Side-chain changes in a minibinder against ureidoglycolate hydrolase

The target is ureidoglycolate hydrolase from Pseudomonadota.

Target sequence: MIEIEPRPLSQAEFAPFGRVIEAPALPRRDYFDAELASRRSHANASLSLVTNDPVRESVLAFSSLECHPHSSQSFIPMSAGRWLVVVAPDALGRPDMQQALAFIAGPSQGITFRPGVWHLGLHVLDRRSTHAIFMWRDGTEGDETFVDVEPTTIDLSKILKEA

Starting binder sequence: SPLLTGEQFRSMTPEEKMVAAKIRIILGQVDAAGGPTDEQRRRVRALAAELARLRAESGADPEETEQLIRNILERIQ

Backbone model:
Amino acid sequence: MIEIEPRPLSQAEFAPFGRVIEAPALPRRDYFDAELASRRSHANASLSLVTNDPVRESVLAFSSLECHPHSSQSFIPMSAGRWLVVVAPDALGRPDMQQALAFIAGPSQGITFRPGVWHLGLHVLDRRSTHAIFMWRDGTEGDETFVDVEPTTIDLSKILKEA
Amino acid sequence: SPLLTGEQFRSMTPEEKMVAAKIRIILGQVDAAGGPTDEQRRRVRALAAELARLRAESGADPEETEQLIRNILERIQ
Repeated sequence: MIEIEPRPLSQAEFAPFGRVIEAPALPRRDYFDAELASRRSHANASLSLVTNDPVRESVLAFSSLECHPHSSQSFIPMSAGRWLVVVAPDALGRPDMQQALAFIAGPSQGITFRPGVWHLGLHVLDRRSTHAIFMWRDGTEGDETFVDVEPTTIDLSKILKEA
Repeated sequence: SPLLTGEQFRSMTPEEKMVAAKIRIILGQVDAAGGPTDEQRRRVRALAAELARLRAESGADPEETEQLIRNILERIQ
């Protein structure tokens, strides 16, 4: 069994997996286009909203990760508390769970995953939260891949107390 | 309400943690699907019995164990 200690989301640590999206502190426009990618010419741009209730457990457990082999995927908080981002590097076509990372994203931090990045589905922490999700899809099995991983836990109890 | 506190989980033996994690994973699937299947009920009951045995062997508080098992089984009724 793998136990992961969560840490604050930072671009430096997230860089192998994609881009952290943060608003500039002063009035200006910043672009976060570099990691946006579609690998299938027939796939269509897809923008959706998802609303999730917060995790109710102090210890989160999972045994599956997903990736989108042919598209980047962006998550932008719209009305959100803190939220969880879990990633793993690829090793020979599977998640390397010994090197998996868990990040606590702030209410104003978004992300873009590069195509093929192994990640956990969206989990939110402080309250019912809404995120915008942007990616390219064609409606086939090629849109996403799921794999089983070793049972993995994340102890959120200290993080939930900080709120 | 949470099934386990962080303190309860941290105090578990490695074997207890593995069984508790497996239970948690199935209960998450149950919640996402809007209810348990018969196979999920059987598997959670077997894991809960295993957790109870492991906790008895490790000397955990019997009243805490009984409450934990009751809470697990209520989630799959």

Nothing here has been assayed: the structures and the effects on binding are all computed predictions.

The first variant changes K to L at position 22, in helix 2 of the binder. Its predicted binding strength seems higher than that of the starting design. The lysine has no lasting contact with the target, whereas the leucine rests against target P151. A proline ring offers a small nonpolar surface, which probably suits leucine better than it suits a flexible, charged side chain. L22 is kept, and this variant becomes the parent sequence, meaning the best design so far and the one on which new changes are made.

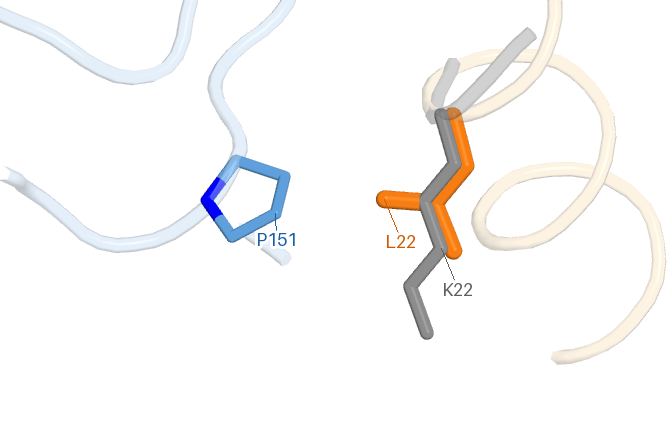
K to L at binder position 22 beside target P151, with the old side chain in gray, the new one in orange and the target residue in blue. In every panel, a dashed line is a polar contact in that particular model; the discussion ignores those that don't recur across predictions.

The next variant changes Q to K at position 29, further along helix 2. Set against the parent sequence, it is predicted to be better. Neither glutamine nor lysine makes a steady contact with the target here, so the contacts do not explain the gain. An added positive charge could act at a distance on the target's acidic residues, but that is conjecture. K29 joins L22 in the parent sequence.

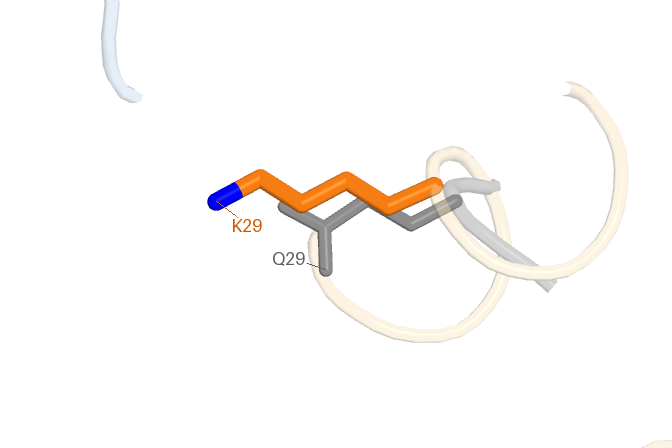
Q to K at binder position 29, with no target residue near enough to be drawn.

Binding after M to A at position 18 and I to V at position 25, both in helix 2, is predicted to be far weaker. In the parent sequence, binder M18 lies against target M1 and P151, while binder I25 covers target A61, F62, S63 and P151. The variant cannot be placed on the target with confidence, so its contacts are unknown. Both changes remove nonpolar bulk and may leave gaps at the interface, but their shares of the loss cannot be separated. Neither is kept.

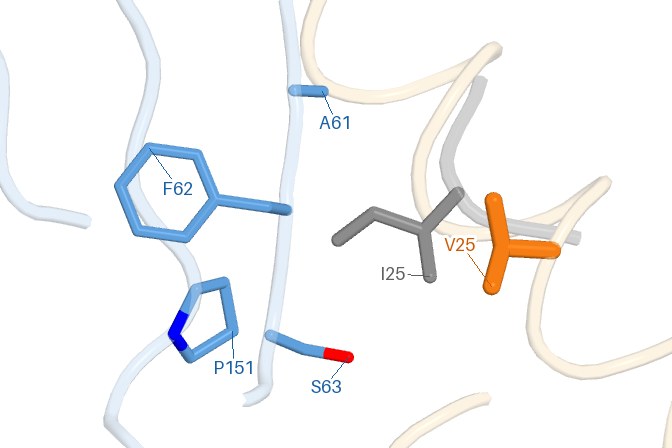
I to V at binder position 25, with target A61, F62, S63 and P151.

Another variant combines F to M at position 9, in helix 1, with A to I at position 21, in helix 2. Its computed binding strength is far lower than that of the parent sequence. Binder F9 normally presses on target V59 and T153, and binder A21 only grazes target M1, A61 and T153. No reliable bound arrangement emerges for the variant. Losing a flat ring could loosen the packing, and a branched isoleucine could crowd the space that alanine occupies, so either change may be responsible. Both are dropped.

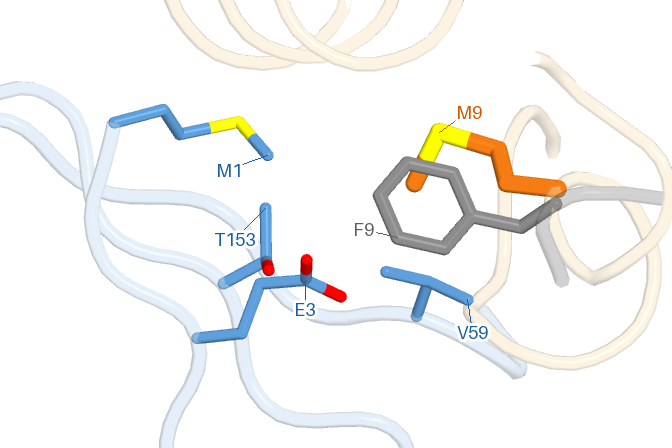
F to M at binder position 9, overlaid on the parent's pose, with target M1, E3, V59 and T153.

Now take G to I at position 6 together with F to Y at position 9, both in helix 1. Compared with the parent sequence, the prediction is far worse. Binder G6 sits just within reach of target S58, V59, D155 and S157, where a large side chain may not fit. Tyrosine keeps the ring that meets target V59 and T153, but adds a hydroxyl that is costly to bury without a partner. With the variant's placement uncertain, these remain possibilities, and the parent sequence stands.

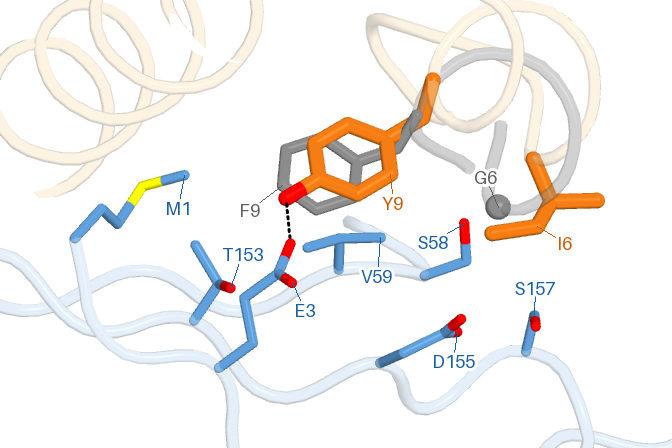
G to I at binder position 6 and F to Y at position 9, with target residues including S58, V59, T153, D155 and S157.

Binding after F to L at position 9, with nothing else changed, is expected to be far weaker. The prediction no longer settles on a dependable complex, and this time the loss belongs to position 9. Leucine is nonpolar too, so hydrophobic character alone appears insufficient. The surface around target V59 and T153 probably favors the reach and flat face of phenylalanine, which is retained.

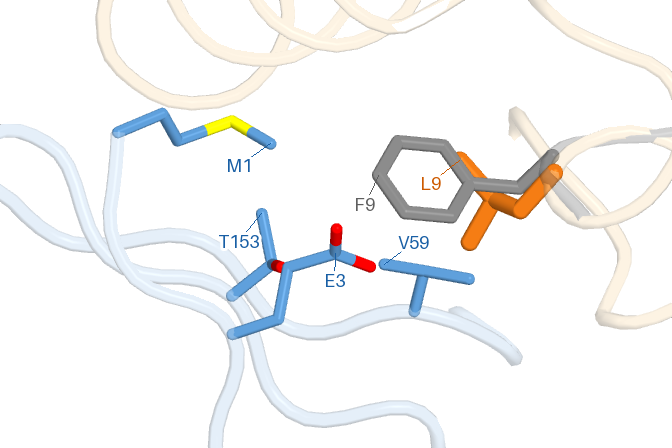
F to L at binder position 9, overlaid on the parent's pose, with target M1, E3, V59 and T153.

For the variant with I to T at position 25, modelled binding strength is far lower than for the parent sequence. The isoleucine spans target A61, F62, S63 and P151, while the threonine variant has no trustworthy position on the target. Threonine branches at the same carbon as isoleucine, but it is shorter and carries a hydroxyl. It likely offers this largely nonpolar patch too little carbon surface and too much polarity. The binder keeps I25.

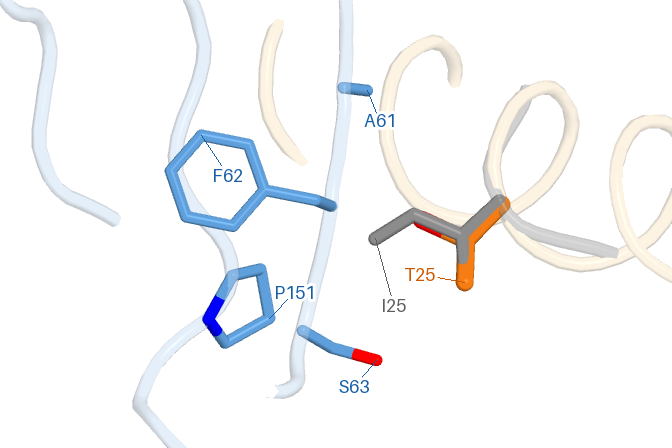
I to T at binder position 25, overlaid on the parent's pose, with target A61, F62, S63 and P151.

The next variant pairs F to W at position 9 with I to L at position 25. Relative to the parent sequence, it is computed to be far worse. Its docking is too uncertain to show what becomes of the packing on target V59 and T153, or around target A61 and F62. Tryptophan is still aromatic but larger, and leucine has the size of isoleucine with the branch moved. Shape therefore seems to matter at one or both sites, and neither change is carried forward.

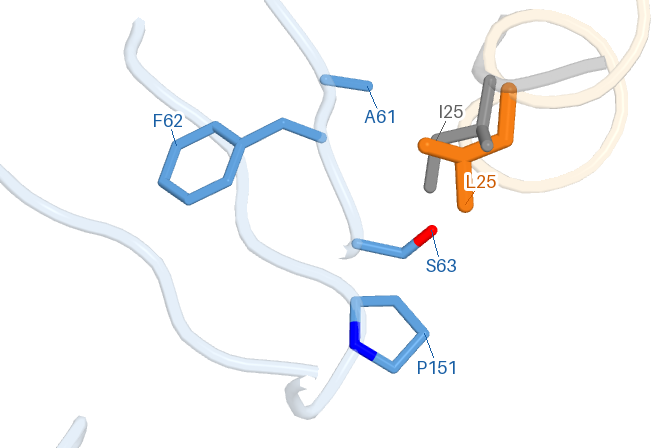
I to L at binder position 25, with target A61, F62, S63 and P151.

Binding after K to R at position 17, in helix 2, is predicted to be weaker. The lysine lies along target M1 and E3 and forms a salt bridge with that glutamate. Arginine preserves the salt bridge but loses the packing, while elsewhere binder R24 gains a hydrogen bond to the backbone of target V59. Since the charge is unchanged, the fit of lysine's slender carbon chain may be what makes the difference. K17 stays in the binder.

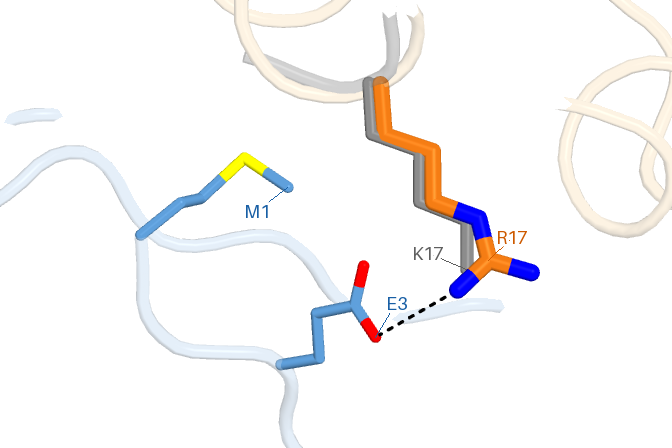
K to R at binder position 17, with target M1 and E3.

Consider T to I at position 5, in the loop leading into helix 1. Predicted binding strength for this variant is far lower than for the parent sequence. The threonine merely brushes target S58, and the variant yields no credible complex, so the contacts do not account for so large a loss. A threonine just before a helix often caps it by hydrogen bonding to the backbone, which an isoleucine side chain cannot do. That role is only a guess here, but the threonine is kept.

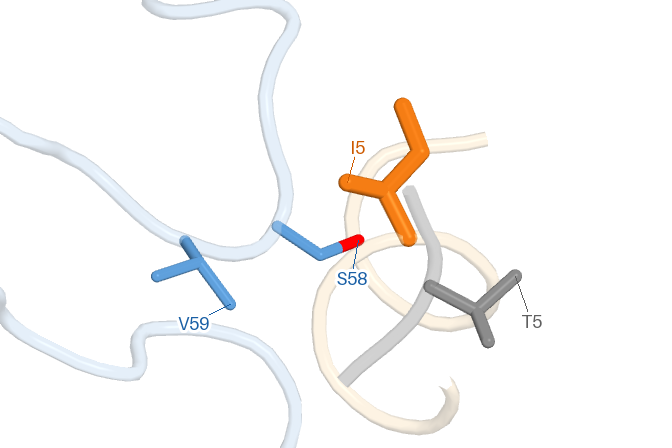
T to I at binder position 5, overlaid on the parent's pose, with target S58 and V59.

With A to V at position 21, the computed comparison with the parent sequence comes out far worse. Where alanine lightly touches target M1, A61 and T153, valine presses against target M1 and T153. Binder L4 and G6 gain backbone hydrogen bonds to target S58, but binder L22 loses its contact with target P151, and binder R75 comes near the similarly charged target R56. The extra bulk appears to shift the way the binder sits, so new contacts need not mean a better fit. The change is discarded.

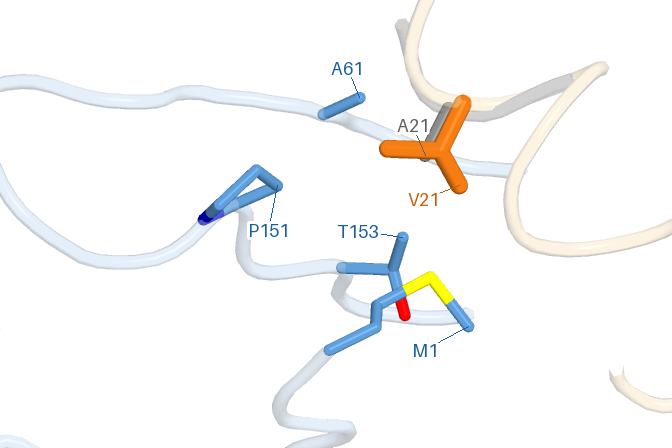
A to V at binder position 21, with target M1, A61, P151 and T153.

Binding after F to M at position 9, now on its own, is modelled as far weaker. The ring that lies on target V59 and T153 is gone, and the binder's placement again becomes unreliable. This change is thus enough for a large loss even without isoleucine at position 21. A flexible methionine is probably a poor substitute for a rigid ring here, and the parent sequence is unchanged.

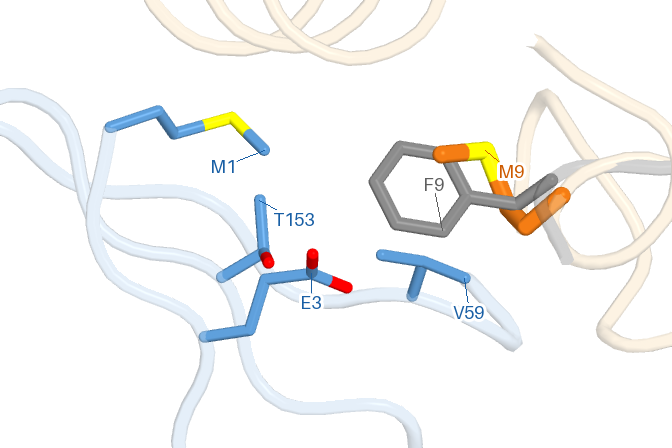
F to M at binder position 9, superimposed on the parent's pose, near target M1, E3, V59 and T153.

The next variant has R to I at position 24, in helix 2, and R to Q at position 43, in helix 3. Its predicted binding strength is far higher than that of the parent sequence. Binder R24 leans on target E57 and forms a salt bridge with it, whereas the isoleucine settles against target V59 and A61. Position 43 has no stable target contact before or after. Elsewhere, binder P2 gains packing on target S58, binder D31 forms a salt bridge with target R56, and binder R10 approaches the like charge of target K158. Matching a nonpolar side chain to a nonpolar patch is a plausible source of the gain, but neither change is tested alone. Both enter the parent sequence.

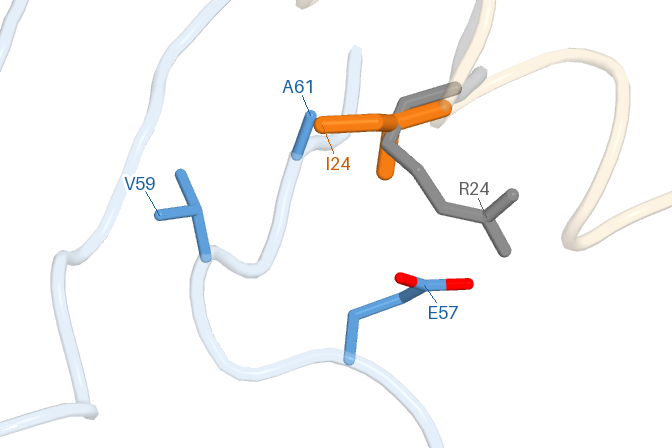
R to I at binder position 24, with target E57, V59 and A61.

F to M at position 9 is now combined with I to V at position 25. Against the new parent sequence, the variant is predicted to be worse. Methionine still reaches target V59 but no longer T153, while valine keeps the isoleucine's contacts with target A61 and F62 and adds S63. Binder G6 gains a backbone hydrogen bond to target S157, and binder I24 meets target E57. Binder R10 loses its hydrogen bond to target S157 and its closeness to K158, and binder K17 stops packing against target E3. Thinner coverage by methionine would agree with the earlier results at position 9, although valine may contribute. Neither change is adopted.

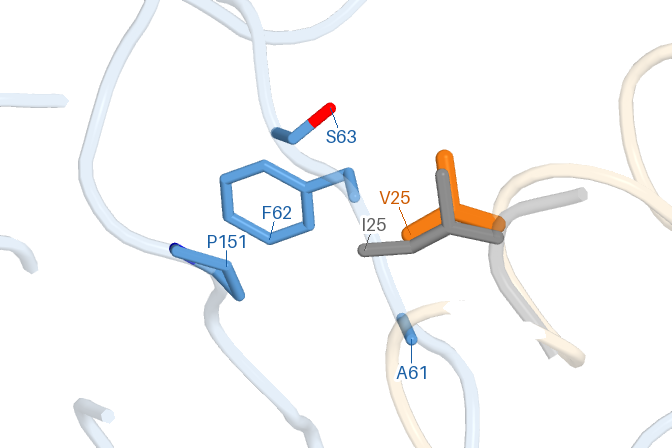
I to V at binder position 25, shown among target A61, F62, S63 and P151.

Binding after M to L at position 18 is expected to be about the same. Leucine lies against target M1 and P151 just as methionine does, which suggests that this site accepts nonpolar side chains of different shapes. With no clear gain, the parent sequence keeps M18.

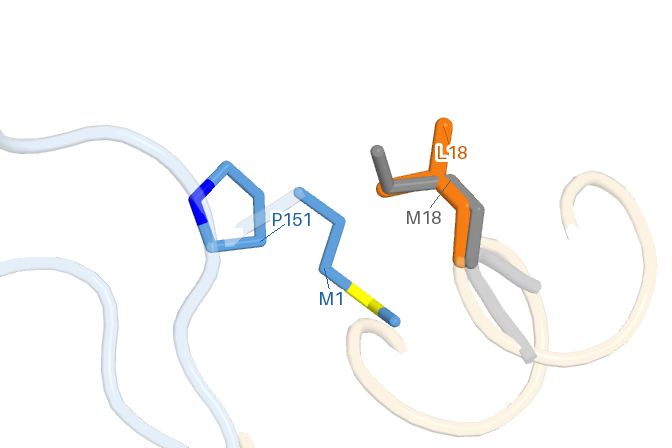
M to L at binder position 18, with target M1 and P151.

For the variant with A to M at position 21, computed binding strength is far lower than for the parent sequence. Alanine's glancing contacts give way to packing against target M1, P151, T152 and T153. However, binder R10 loses its hydrogen bond to target S157 and draws away from K158, and binder K17 loses its packing on target E3. As with valine, a larger side chain seems to win local contacts by disturbing the fit elsewhere. The alanine remains.

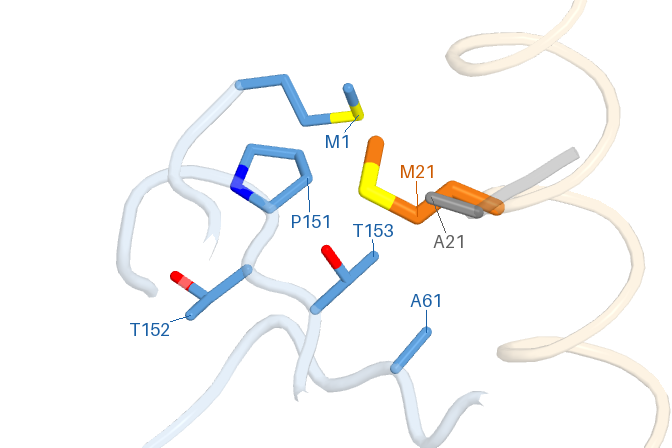
A to M at binder position 21, with target M1, A61, P151, T152 and T153.

M to V at position 18 gives a variant predicted to be roughly equivalent to the parent sequence. The shorter valine holds the contact with target M1 but gives up the one with P151. Reaching that proline from position 18 therefore appears dispensable, perhaps because binder L22 also covers it. The methionine is again retained.

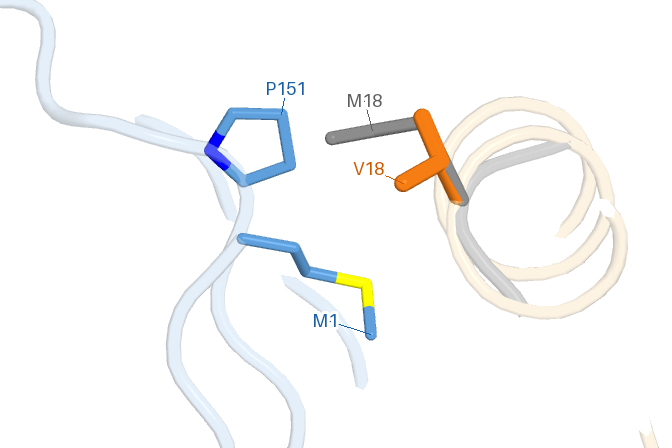
M to V at binder position 18, with target M1 and P151.

Binding after S to E at position 1, in the opening loop, and R to Y at position 75, in helix 4, is predicted to be far weaker. Serine and glutamate alike only skim target R56. Binder R75 lies against target R56 despite their shared charge and forms a salt bridge with target E57, whereas tyrosine hardly reaches either. Binder P2 also loses its packing on target S58, and binder R10 is no longer near target K158. The lost salt bridge is a likely cause, though the paired changes leave this unproven. Both are set aside.

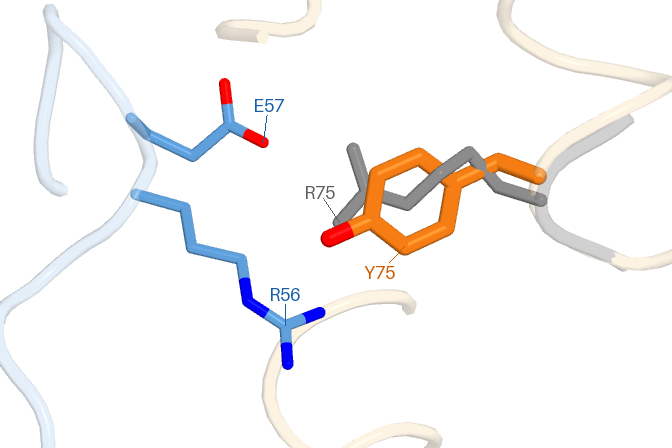
R to Y at binder position 75, with target R56 and E57.

Another variant changes G to P at position 6 and R to A at position 10, both in helix 1. Its modelled binding strength is far lower than that of the parent sequence. Proline turns glycine's faint contacts into packing on target S58 and S157. Alanine, however, cannot replace the arginine's salt bridge to target D155 or its hydrogen bond to S157, and binder K17 loses its packing on target E3. Those losses may outweigh any relief from removing a positive charge near target K158, though the rigid proline could carry its own cost. Neither change is kept.

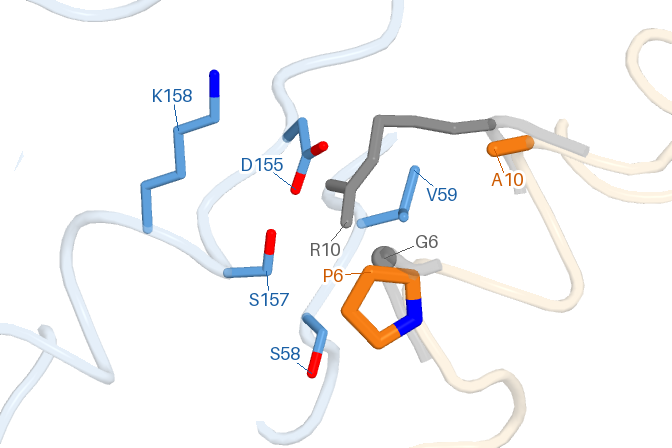
G to P at binder position 6 and R to A at position 10, with target S58, V59, D155, S157 and K158.

The best design overall carries K to L at position 22, R to I at position 24, Q to K at position 29 and R to Q at position 43. It is predicted to bind far better than the starting design, and its interface is modelled with confidence.

Final binder sequence: SPLLTGEQFRSMTPEEKMVAALIIIILGKVDAAGGPTDEQRRQVRALAAELARLRAESGADPEETEQLIRNILERIQ

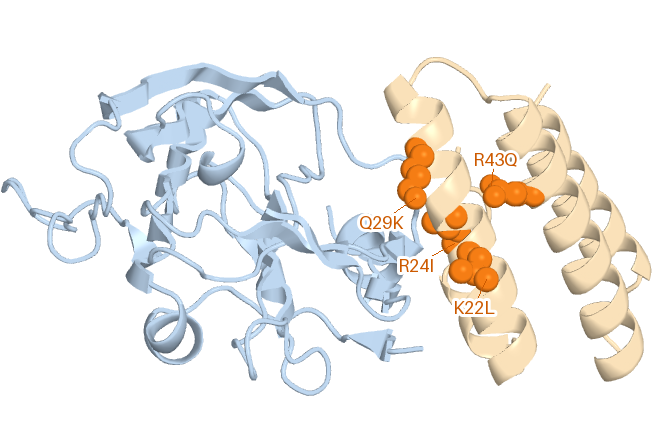
The whole final complex, with the target in pale blue, the binder in pale orange and the side chains that differ from the start as orange spheres.

For this target, the predictions favor a closely fitted nonpolar center. They prefer phenylalanine at binder position 9 against target V59 and T153, isoleucine at 25 against target A61 and F62, and leucine at 22 against target P151. Isoleucine at 24, on target V59 and A61, is favored in company with glutamine at 43, and lysine at 29 helps without a steady contact. Position 18 is more forgiving, accepting methionine, leucine or valine against target M1.

Around this center, the predictions favor complementary charges: binder R10 with target D155, binder K17 with target E3, binder D31 with target R56, and binder R75 with target E57. The binder's opening loop adds packing from P2 and a backbone hydrogen bond from L3 to target E57.

The predictions argue against replacing binder F9, enlarging binder A21, or putting threonine at position 25, arginine at 17 or isoleucine at 5. Removing binder R10 or R75 also looks risky, although that evidence comes only from paired changes. Above all, they favor side chains that add nonpolar contact while leaving the rest of the binder seated on the target.